# Mutating a nanobody against a DUF6884 domain-containing protein

The target was a DUF6884 domain-containing protein: MSENTICIVPCGSKKIWDKEPEIGPTMAKNVYIGSFAGKCREYAEKFYPESWCILSAKYGFLFPEDIVPGPYNVSFNNKKSNPISLDELKAADSTQKLYKYDDIVVLGGKNYTKMVNDIFTDKHIYNPLSKCKGMGFMMQELNEAIKRNVPL

The binder was a nanobody that started as: AVQLQASGGGFVQPGGSLRLSCAASGFTSDDPFVGWFRQAPGKEREFVSAIFWGGGSTYYADSVKGRFTISRDNSKNTVYLQMNSLRAEDTATYYCAATEGVARGEPGLWSYWGQGTQVTVSS

Here is the predicted structure of the unmutated complex.
């Protein structure tokens, strides 16, 4: 219940256009349809409804109502896809808007936490899933927090 | 190079109508957003409306919904803003803008800007 915390959720390779290719431009909160991305979004919407965003390999930080124009295939794990660089992330308008938050909650694996730490060197950054031994355990932790209505 | 040429501004009485045009060319992506921002004296630029080039999805600021209509001529590289029921608070310089990425109501994400066209709504 921190009034000055933002929750950063991961994107994913599965996107709404894989299911609905004709839907057209879509709000960022509805773009990523993989199971893990969906669970992270559900958690963020429950505990941080006014202060969450998505970290996209193509666009940087996306706020939930940002309009994403269509499908893309850019991943932090594929350098040939030309993912957004750290320097580009630091300079991005959306990143500048995050400096107002004192605390950052990051969902996802070590790569996402590392990127967020590299961008925001003067913020308190917390990954409640950091001790999980895999995606299955991460999903279980998120499900239990949602069920109990108590953030991790 | 992306070029945006706005036209159609003018003087109109309250309750009147104007149609703005934006000729748009030079995009490297197939599916930009093209839209309109406006700036009244002493104010920041604010979002008015946008259309997605590829499929025609449209977006409006709450202050203009029901009064303004954005459209695109499929046979031309031109976007139109039909402005009806104009009010004094619609007085501003109107700018055509475009982005080849994410669309947001804040001007900082919009990479390309045309010259403004003045709209004055006065008795």
């Amino acid at each position: 219940m921190s009034e000055n915390t933002i929750c950063i959720v991961p994107c994913g390779s599965k996107k709404i256009w894989d299911k609905e290719p004709e839907i057209g431009p879509t709000m960022a909160k509805n773009v990523y349809i993989g199971s893990f991305a969906g669970k992270c979004r559900e958690y963020a919407e429950k505990f941080y409804p006014e202060s969450w965003c998505i970290l996209s390999a193509k666009y940087g930080f996306l706020f939930p109502e940002d309009i994403v124009p269509g499908p893309y295939n850019v991943s932090f794990n594929n350098k040939k896809s030309n993912p957004i660089s750290l320097d580009e992330l630091k300079a991005a308008d959306s990143t500048q808007k995050l400096y107002k938050y004192d605390d950052i909650v990051v969902l996802g694996g070590k790569n996402y936490t590392k990127m967020v730490n590299d961008i925001f060197t003067d913020k308190h950054i917390y990954n409640p899933l950091s001790k999980c031994k895999g995606m299955g355990f991460m999903m279980q932790e998120l499900n239990e927090a949602i069920k109990r209505n108590v953030p991790l | 190079a992306v070029q945006l040429q706005a036209s159609g501004g003018g003087f109109v009485q309250p309750g009147g109508s104007l149609r703005l045009s934006c000729a748009a060319s030079g995009f490297t992506s197939d599916d930009p957003f093209v839209g309109w921002f406006r700036q009244a004296p002493g104010k920041e630029r604010e979002f008015v409306s946008a259309i997605f080039w590829g499929g025609g999805s449209t977006y409006y600021a709450d202050s203009v919904k029901g009064r303004f209509t954005i459209s695109r001529d499929n046979s031309k590289n031109t976007v139109y803003l039909q402005m009806n029921s104009l009010r004094a608070e619609d007085t501003a310089t109107y700018y055509c803008a475009a982005t080849e990425g994410v669309a947001r109501g804040e001007p900082g994400l919009w990479s390309y800007w045309g010259q403004g066209t003045q709209v004055t709504v006065s008795s």

The site joined two target prolines, P25 and P69, a strand carrying D66 and I67, a loop around Y59 and L62, and helical residues D93, S94 and K97. The nanobody's first two binding loops, CDR1 and CDR2, laid aromatic rings over the prolines and target I67, while CDR3 followed the strand and reached toward K97. Numbering is sequential along each chain, with no antibody scheme.

All structures and outcomes here were computed, and none was confirmed by experiment. Each round mutated the baseline, the best nanobody so far.

## Round 1: A103L/L109Y

In CDR3, A103 made a backbone-to-backbone hydrogen bond with target I67, while L109 had no consistent partner. The pair was predicted to be beneficial and became the baseline. L103 kept the bond and added packing against I67, and Y109 met target S94. Both larger side chains may have buried more surface, though this round could not separate their effects.

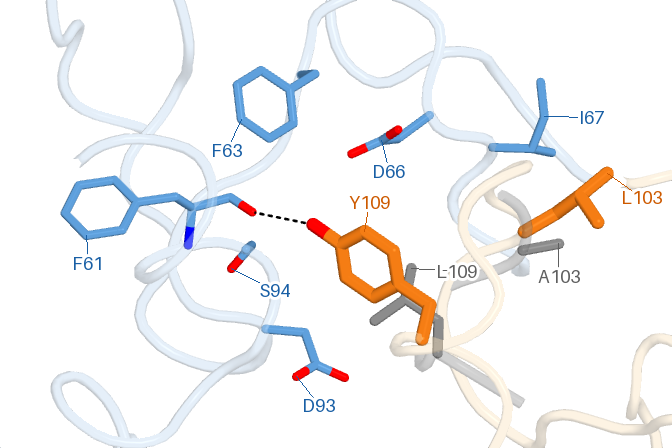
A103L/L109Y near target I67 and S94, with old side chains gray, new ones orange and target residues blue. Dashes in these pictures mark polar contacts in a single prediction; the text goes by what most predictions agree on, which may be fewer bonds.

## Round 2: R104L/Y109T

CDR3's R104 lay against target D66 and formed a salt bridge with it, while Y109 rested on target S94. Replacing both was predicted to be strongly deleterious. The variant could not be placed reliably on the target. Leucine cannot pair with an acidic group, a plausible cause, although the tyrosine ring was lost too.

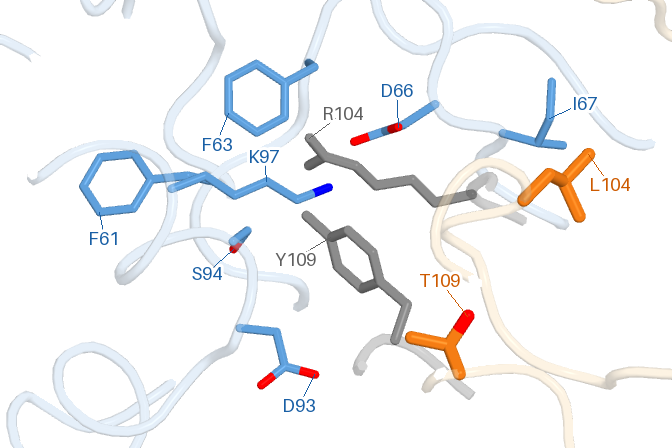
R104L/Y109T with target D66 and S94.

## Round 3: S57L/R104L

S57 in CDR2 only grazed target P25, whereas R104 held the bridge to target D66. The prediction was strongly deleterious, with no dependable binding arrangement. Because binder Y109 was intact this time, suspicion fell on R104L, the mutation shared with round 2.

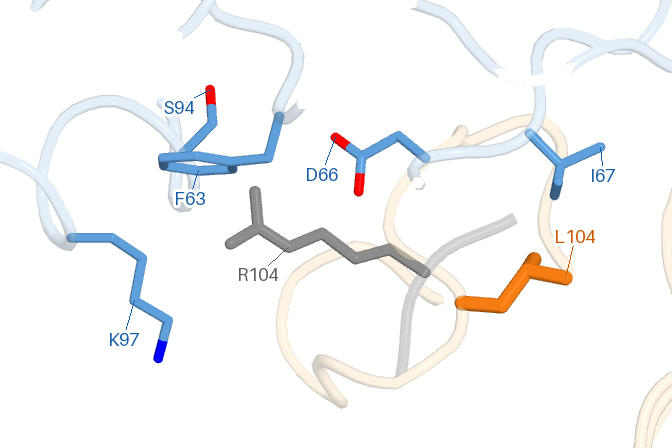
R104L overlaid on the baseline pose, near target F63 and D66.

## Round 4: L103H/R104T/G108P

Within CDR3, L103 contacted target I67, R104 paired with target D66, and G108 brushed target D93. Together the mutations were predicted to be highly deleterious. The pose was too uncertain to interpret, so the lost charge, the more polar histidine and proline's backbone constraint all remained possible causes.

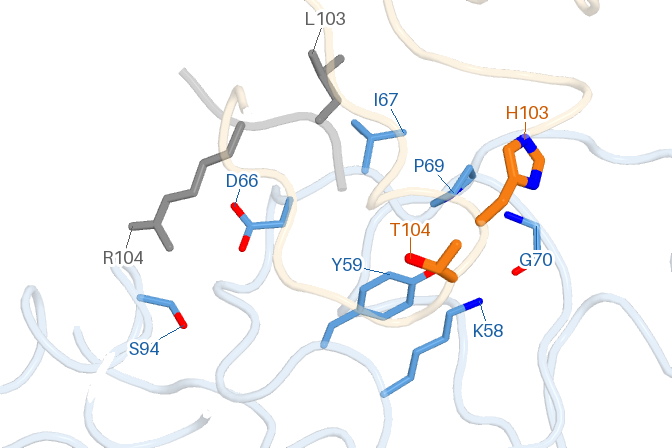
L103H/R104T overlaid on the baseline pose, beside target D66 and I67.

## Round 5: G105F/G108E

Of these CDR3 glycines, G105 made no lasting contact and G108 just reached target D93. This pair was predicted to be beneficial and was carried forward.

E108 formed a salt bridge with target K97, while F105 only skimmed target E65. Elsewhere, binder S57 settled onto target P25 and binder E106 stopped packing against K97. The new charge pair seemed the likeliest contributor, but it was not tested alone.

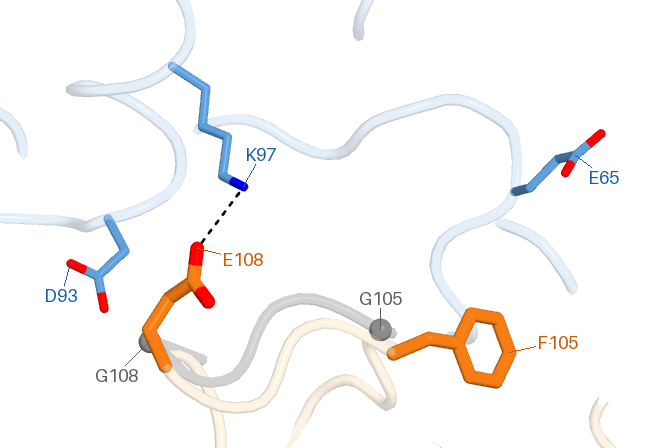
G105F/G108E with target E65, D93 and K97.

## Round 6: F52H/S57I

In CDR2, F52 spanned target P25 and P69, and S57 sat against P25. The mutations were predicted to be deleterious. H52 retained only P25, and I57 made glancing contacts with target I23, G24 and P25, although binder D31 picked up P69. The smaller, more polar ring probably covered the nonpolar prolines less well, and isoleucine may also have fitted poorly.

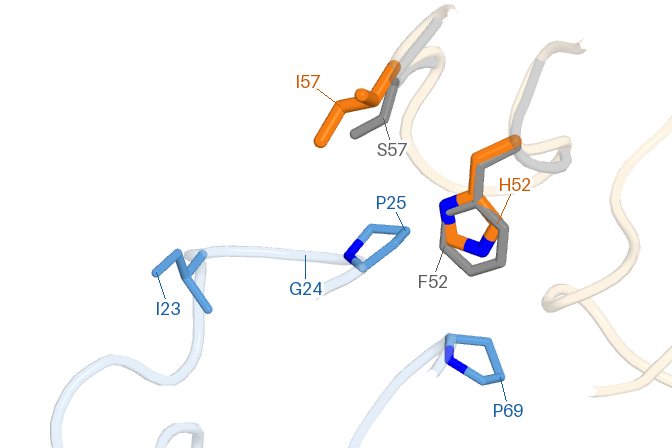
F52H/S57I with target I23, G24, P25 and P69.

## Round 7: F33W/R104Y

CDR1's F33 covered target P25, I67 and P69. Binder R104, besides pairing with target D66, now hydrogen-bonded to the backbone of target F61. A strongly deleterious effect was predicted, and no trustworthy pose emerged. Tyrosine's lack of charge offered one explanation, and crowding by tryptophan another.

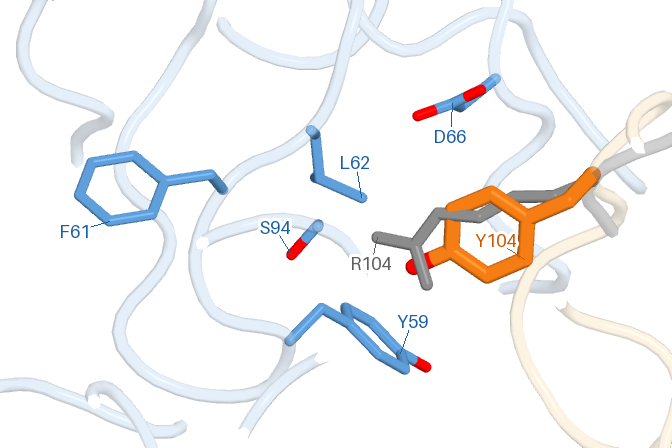
R104Y near target F61 and D66.

## Round 8: V102W/L103F/F105Y

V102 in CDR3 nestled against target Y59, L62 and D66. Its neighbor L103 lay on target I67, and F105 grazed target E65. This aromatic set was predicted to be highly deleterious.

W102 and F103 kept the same partners, Y105 had no stable one, and binder R104 gained contact with target F63. Those contacts did not explain the drop, though the rings may have been too bulky to sit comfortably.

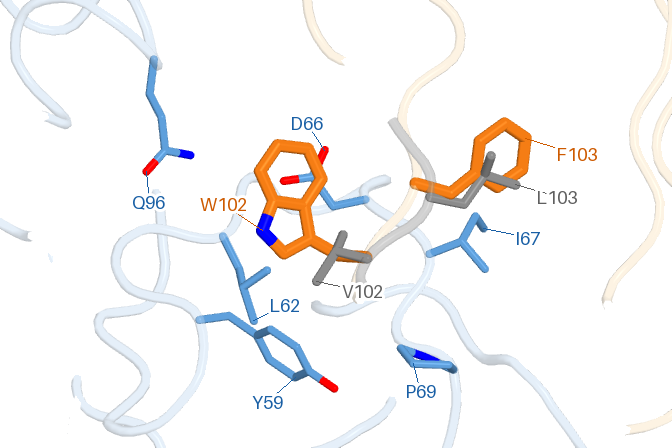
V102W/L103F with target Y59, L62, D66 and I67.

## Round 9: V102Q/E106Q

Binder V102 touched target Y59, L62 and D66, while E106, farther along CDR3, scarcely reached target K97. The two glutamines were predicted to be strongly deleterious. Q102 kept Y59 and L62 but lost D66, and Q106 had no regular contact. A polar amide probably suited the tyrosine and leucine patch poorly, though removing a negative charge near K97 could also have mattered.

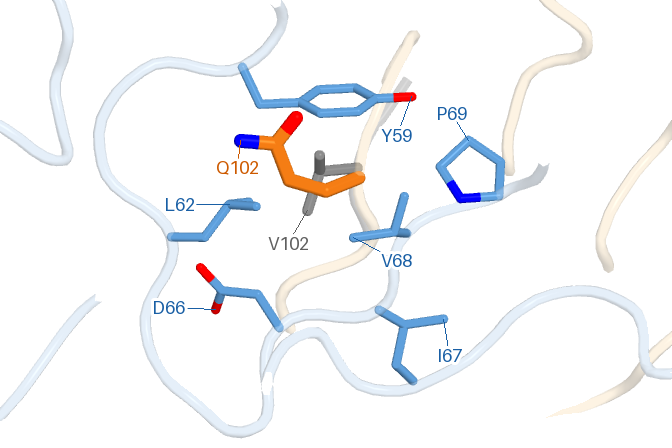
V102Q beside target Y59, L62 and D66.

## Round 10: R104Q/F105L

Binder R104 engaged target D66 and the F61 backbone, and binder F105 lightly touched target E65. The predicted effect was severely deleterious. Q104 still lay against D66 and hydrogen-bonded to it, but the salt bridge and the bond to F61 were gone. L105 found no lasting partner. This suggested that a neutral hydrogen bond donor could not stand in for arginine's charge and reach.

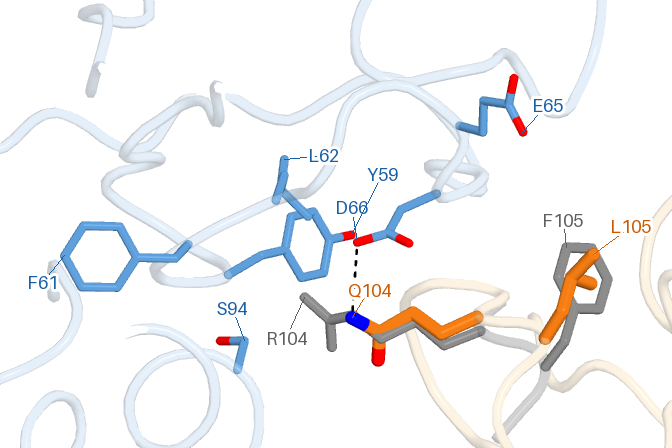
R104Q/F105L with target F61, E65 and D66.

## Round 11: P32Y/Y59F/F105G

P32 in CDR1 had no stable contact, the binder's own Y59 in CDR2 leaned on target I67, and F105 skimmed target E65. The trio was predicted to be beneficial, making it the new baseline.

F59 touched both target P25 and I67, while Y32 and G105 had no consistent partners. Binder D31 gained target P69, and binder F33 lost I67. Dropping the hydroxyl may have let the ring at 59 sit better on this nonpolar patch, although changes in loop shape could also have helped.

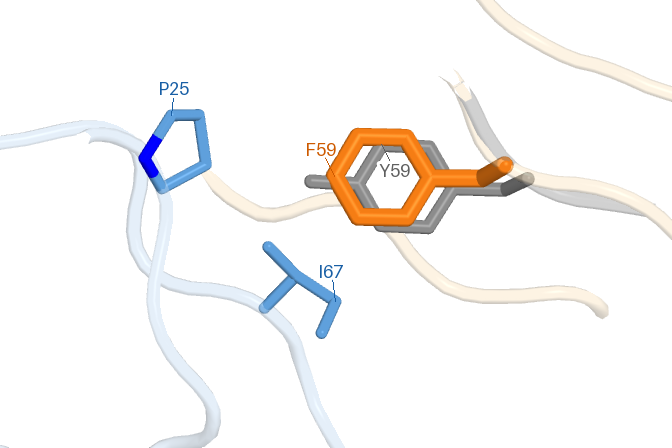
Binder Y59F with target P25 and I67.

## Round 12: L103I/R104H/E106F

Along CDR3, L103 held target I67, R104 bonded to target D66 and F61, and E106 brushed target K97. Changing all three was predicted to be strongly deleterious, and the variant's placement was unreliable. Histidine is shorter than arginine and mostly uncharged, so the result fitted the pattern at 104 without clearing the other two mutations.

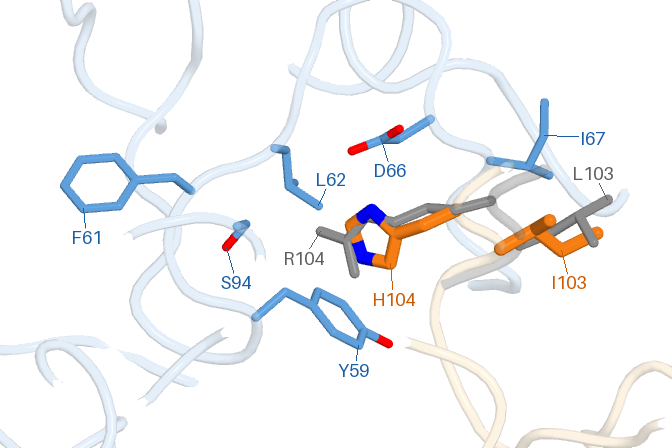
L103I/R104H near target F61, D66 and I67.

## Round 13: F33I/S57A/E108K

Binder F33 covered target P25 and P69, S57 touched P25, and E108 paired with target K97. This combination came out as deleterious in the prediction.

I33 lost both prolines, while A57 kept P25. K108 hydrogen-bonded to the backbone of target T95 but put a positive charge beside K97. Binder Y109 shifted from target D93 and S94 to T95 and Q96, and binder D31 lost P69. Repulsion and the missing ring were both plausible costs.

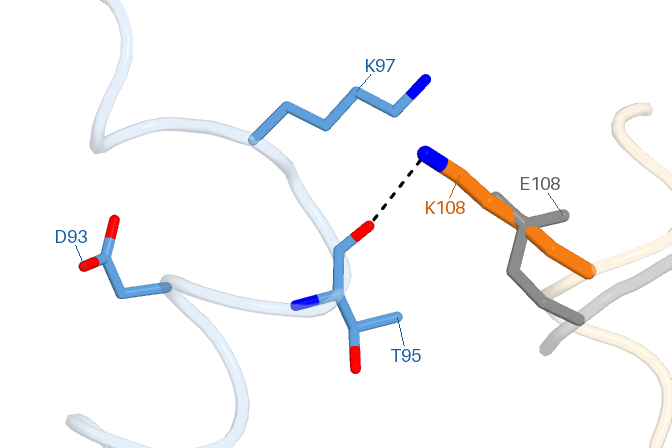
E108K with target D93, T95 and K97.

## Round 14: F52M/L103M/Y109S

On the binder, F52 covered the two target prolines, L103 met target I67, and Y109 lay across target D93, S94 and K97. The mutations were predicted to be deleterious. Both methionines preserved their positions' contacts, but S109 lost its hold and the bridge from binder E108 to K97 disappeared. The tyrosine may therefore have supported that bridge as well as covering the helix.

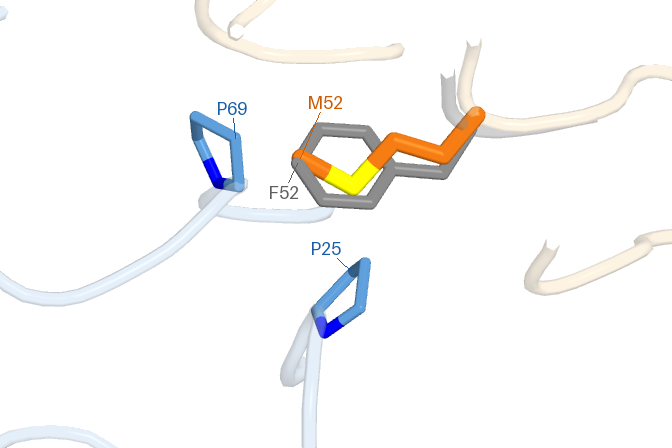
F52M with target P25 and P69.

## Round 15: G101M/V102F

CDR3's G101 lightly touched target Y59, I67 and P69, and V102 sat against target Y59, L62 and D66. Enlarging both was predicted to be highly deleterious.

M101 grazed only P69, and F102 kept valine's partners. Binder F33 regained I67 while binder D31 lost P69. Such modest shifts hardly explained the outcome, but together with round 8 they hinted at limited room around 102.

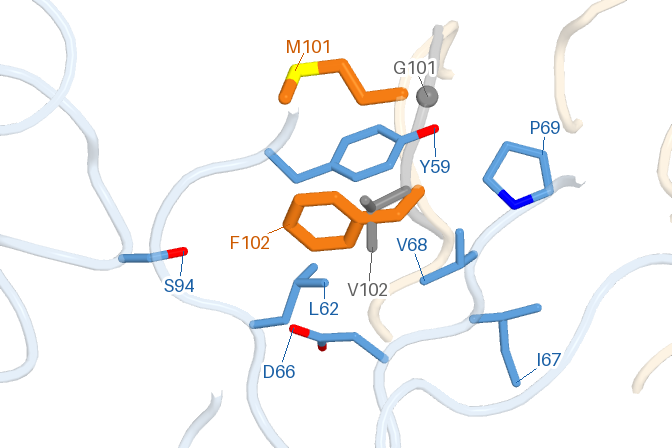
G101M/V102F near target Y59, L62, D66 and P69.

## Round 16: D31R/F59L

D31 in CDR1 rested on target P69, and binder F59 spanned target P25 and I67. The pair was predicted to be strongly deleterious.

R31 kept P69, added target G70 and hydrogen-bonded to the backbone of target P71, and binder F33 regained I67. L59, however, lost P25. The added contacts apparently did not offset the loss of the ring, the charge reversal, or both.

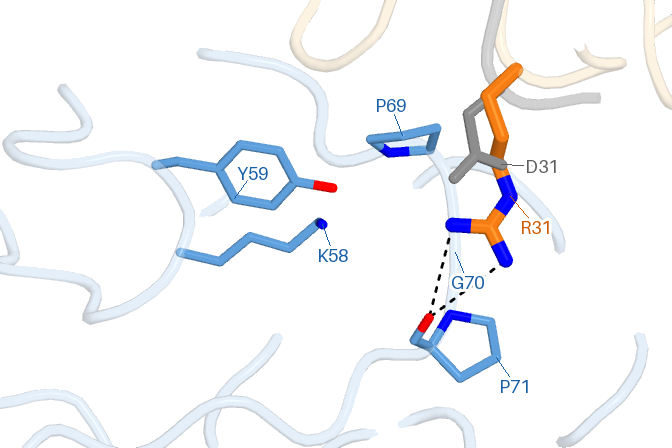
D31R with target P69, G70 and P71.

## Round 17: D31S/L103A

Binder D31 touched target P69, while L103 met target I67 through both backbone and side chain. Trimming them had a strongly deleterious predicted effect.

S31 retained P69, and A103 kept the backbone bond but lost the packing. Binder F33 regained I67, and binder F59 slipped off target P25. Like round 1, this suggested that leucine's side chain mattered, although a cost from D31S could not be excluded.

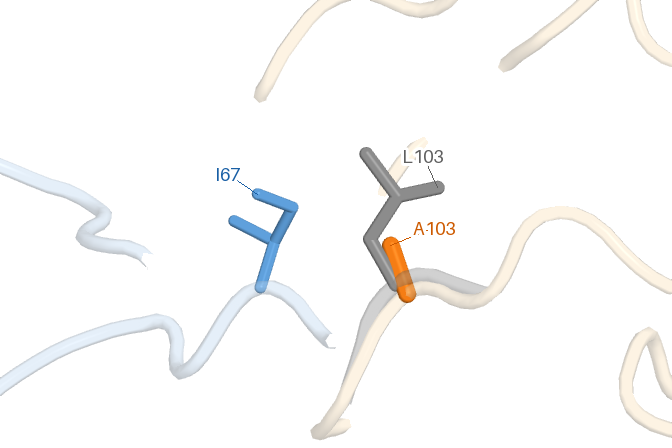
L103A beside target I67.

## Round 18: D31L/F52W/F59M

Binder D31 contacted target P69, F52 both target prolines, and F59 target P25 and I67. These mutations were predicted to be severely deleterious. W52 kept both prolines, but L31 and M59 had no persistent contacts. Thinner coverage of the patch was a likely cause, perhaps with tryptophan displacing its neighbors.

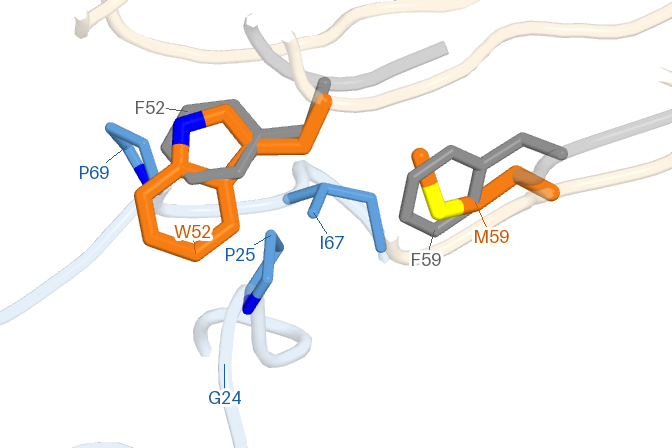
F52W/F59M with target P25, I67 and P69.

## The resulting design

The best design came from round 11 and was predicted to be far better than the start. It carried P32Y/Y59F/A103L/G108E/L109Y, with position 105 back at glycine.

Its sequence was: AVQLQASGGGFVQPGGSLRLSCAASGFTSDDYFVGWFRQAPGKEREFVSAIFWGGGSTFYADSVKGRFTISRDNSKNTVYLQMNSLRAEDTATYYCAATEGVLRGEPEYWSYWGQGTQVTVSS

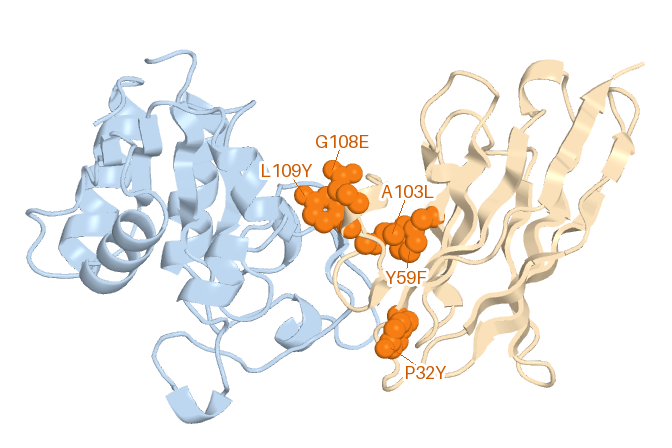
The final complex, with the target pale blue, the binder pale orange and side chains that differ from the start as orange spheres.

## What this target wants from a binder

The predictions favored a CDR3 core of three residues: compact, nonpolar V102 against target Y59 and L62, L103 packing on target I67 while bonding to its backbone, and R104 engaging target D66 and F61. Every variant lacking that arginine fared far worse, although each carried other mutations too.

On one flank, they favored phenylalanines at binder positions 33, 52 and 59, together covering target P25, I67 and P69, with binder D31 and a small residue at 57 alongside. On the other, they favored an acidic residue at 108 facing target K97 and a tyrosine at 109 across the helix.

The patterns to avoid, inferred from combined mutations, were bulky or polar residues at 102, loss of the arginine at 104, positive charge at 108, and replacement of D31 or the contacting rings. Keeping or adding contacts was not enough by itself, since side-chain size and charge also appeared to shape predicted binding.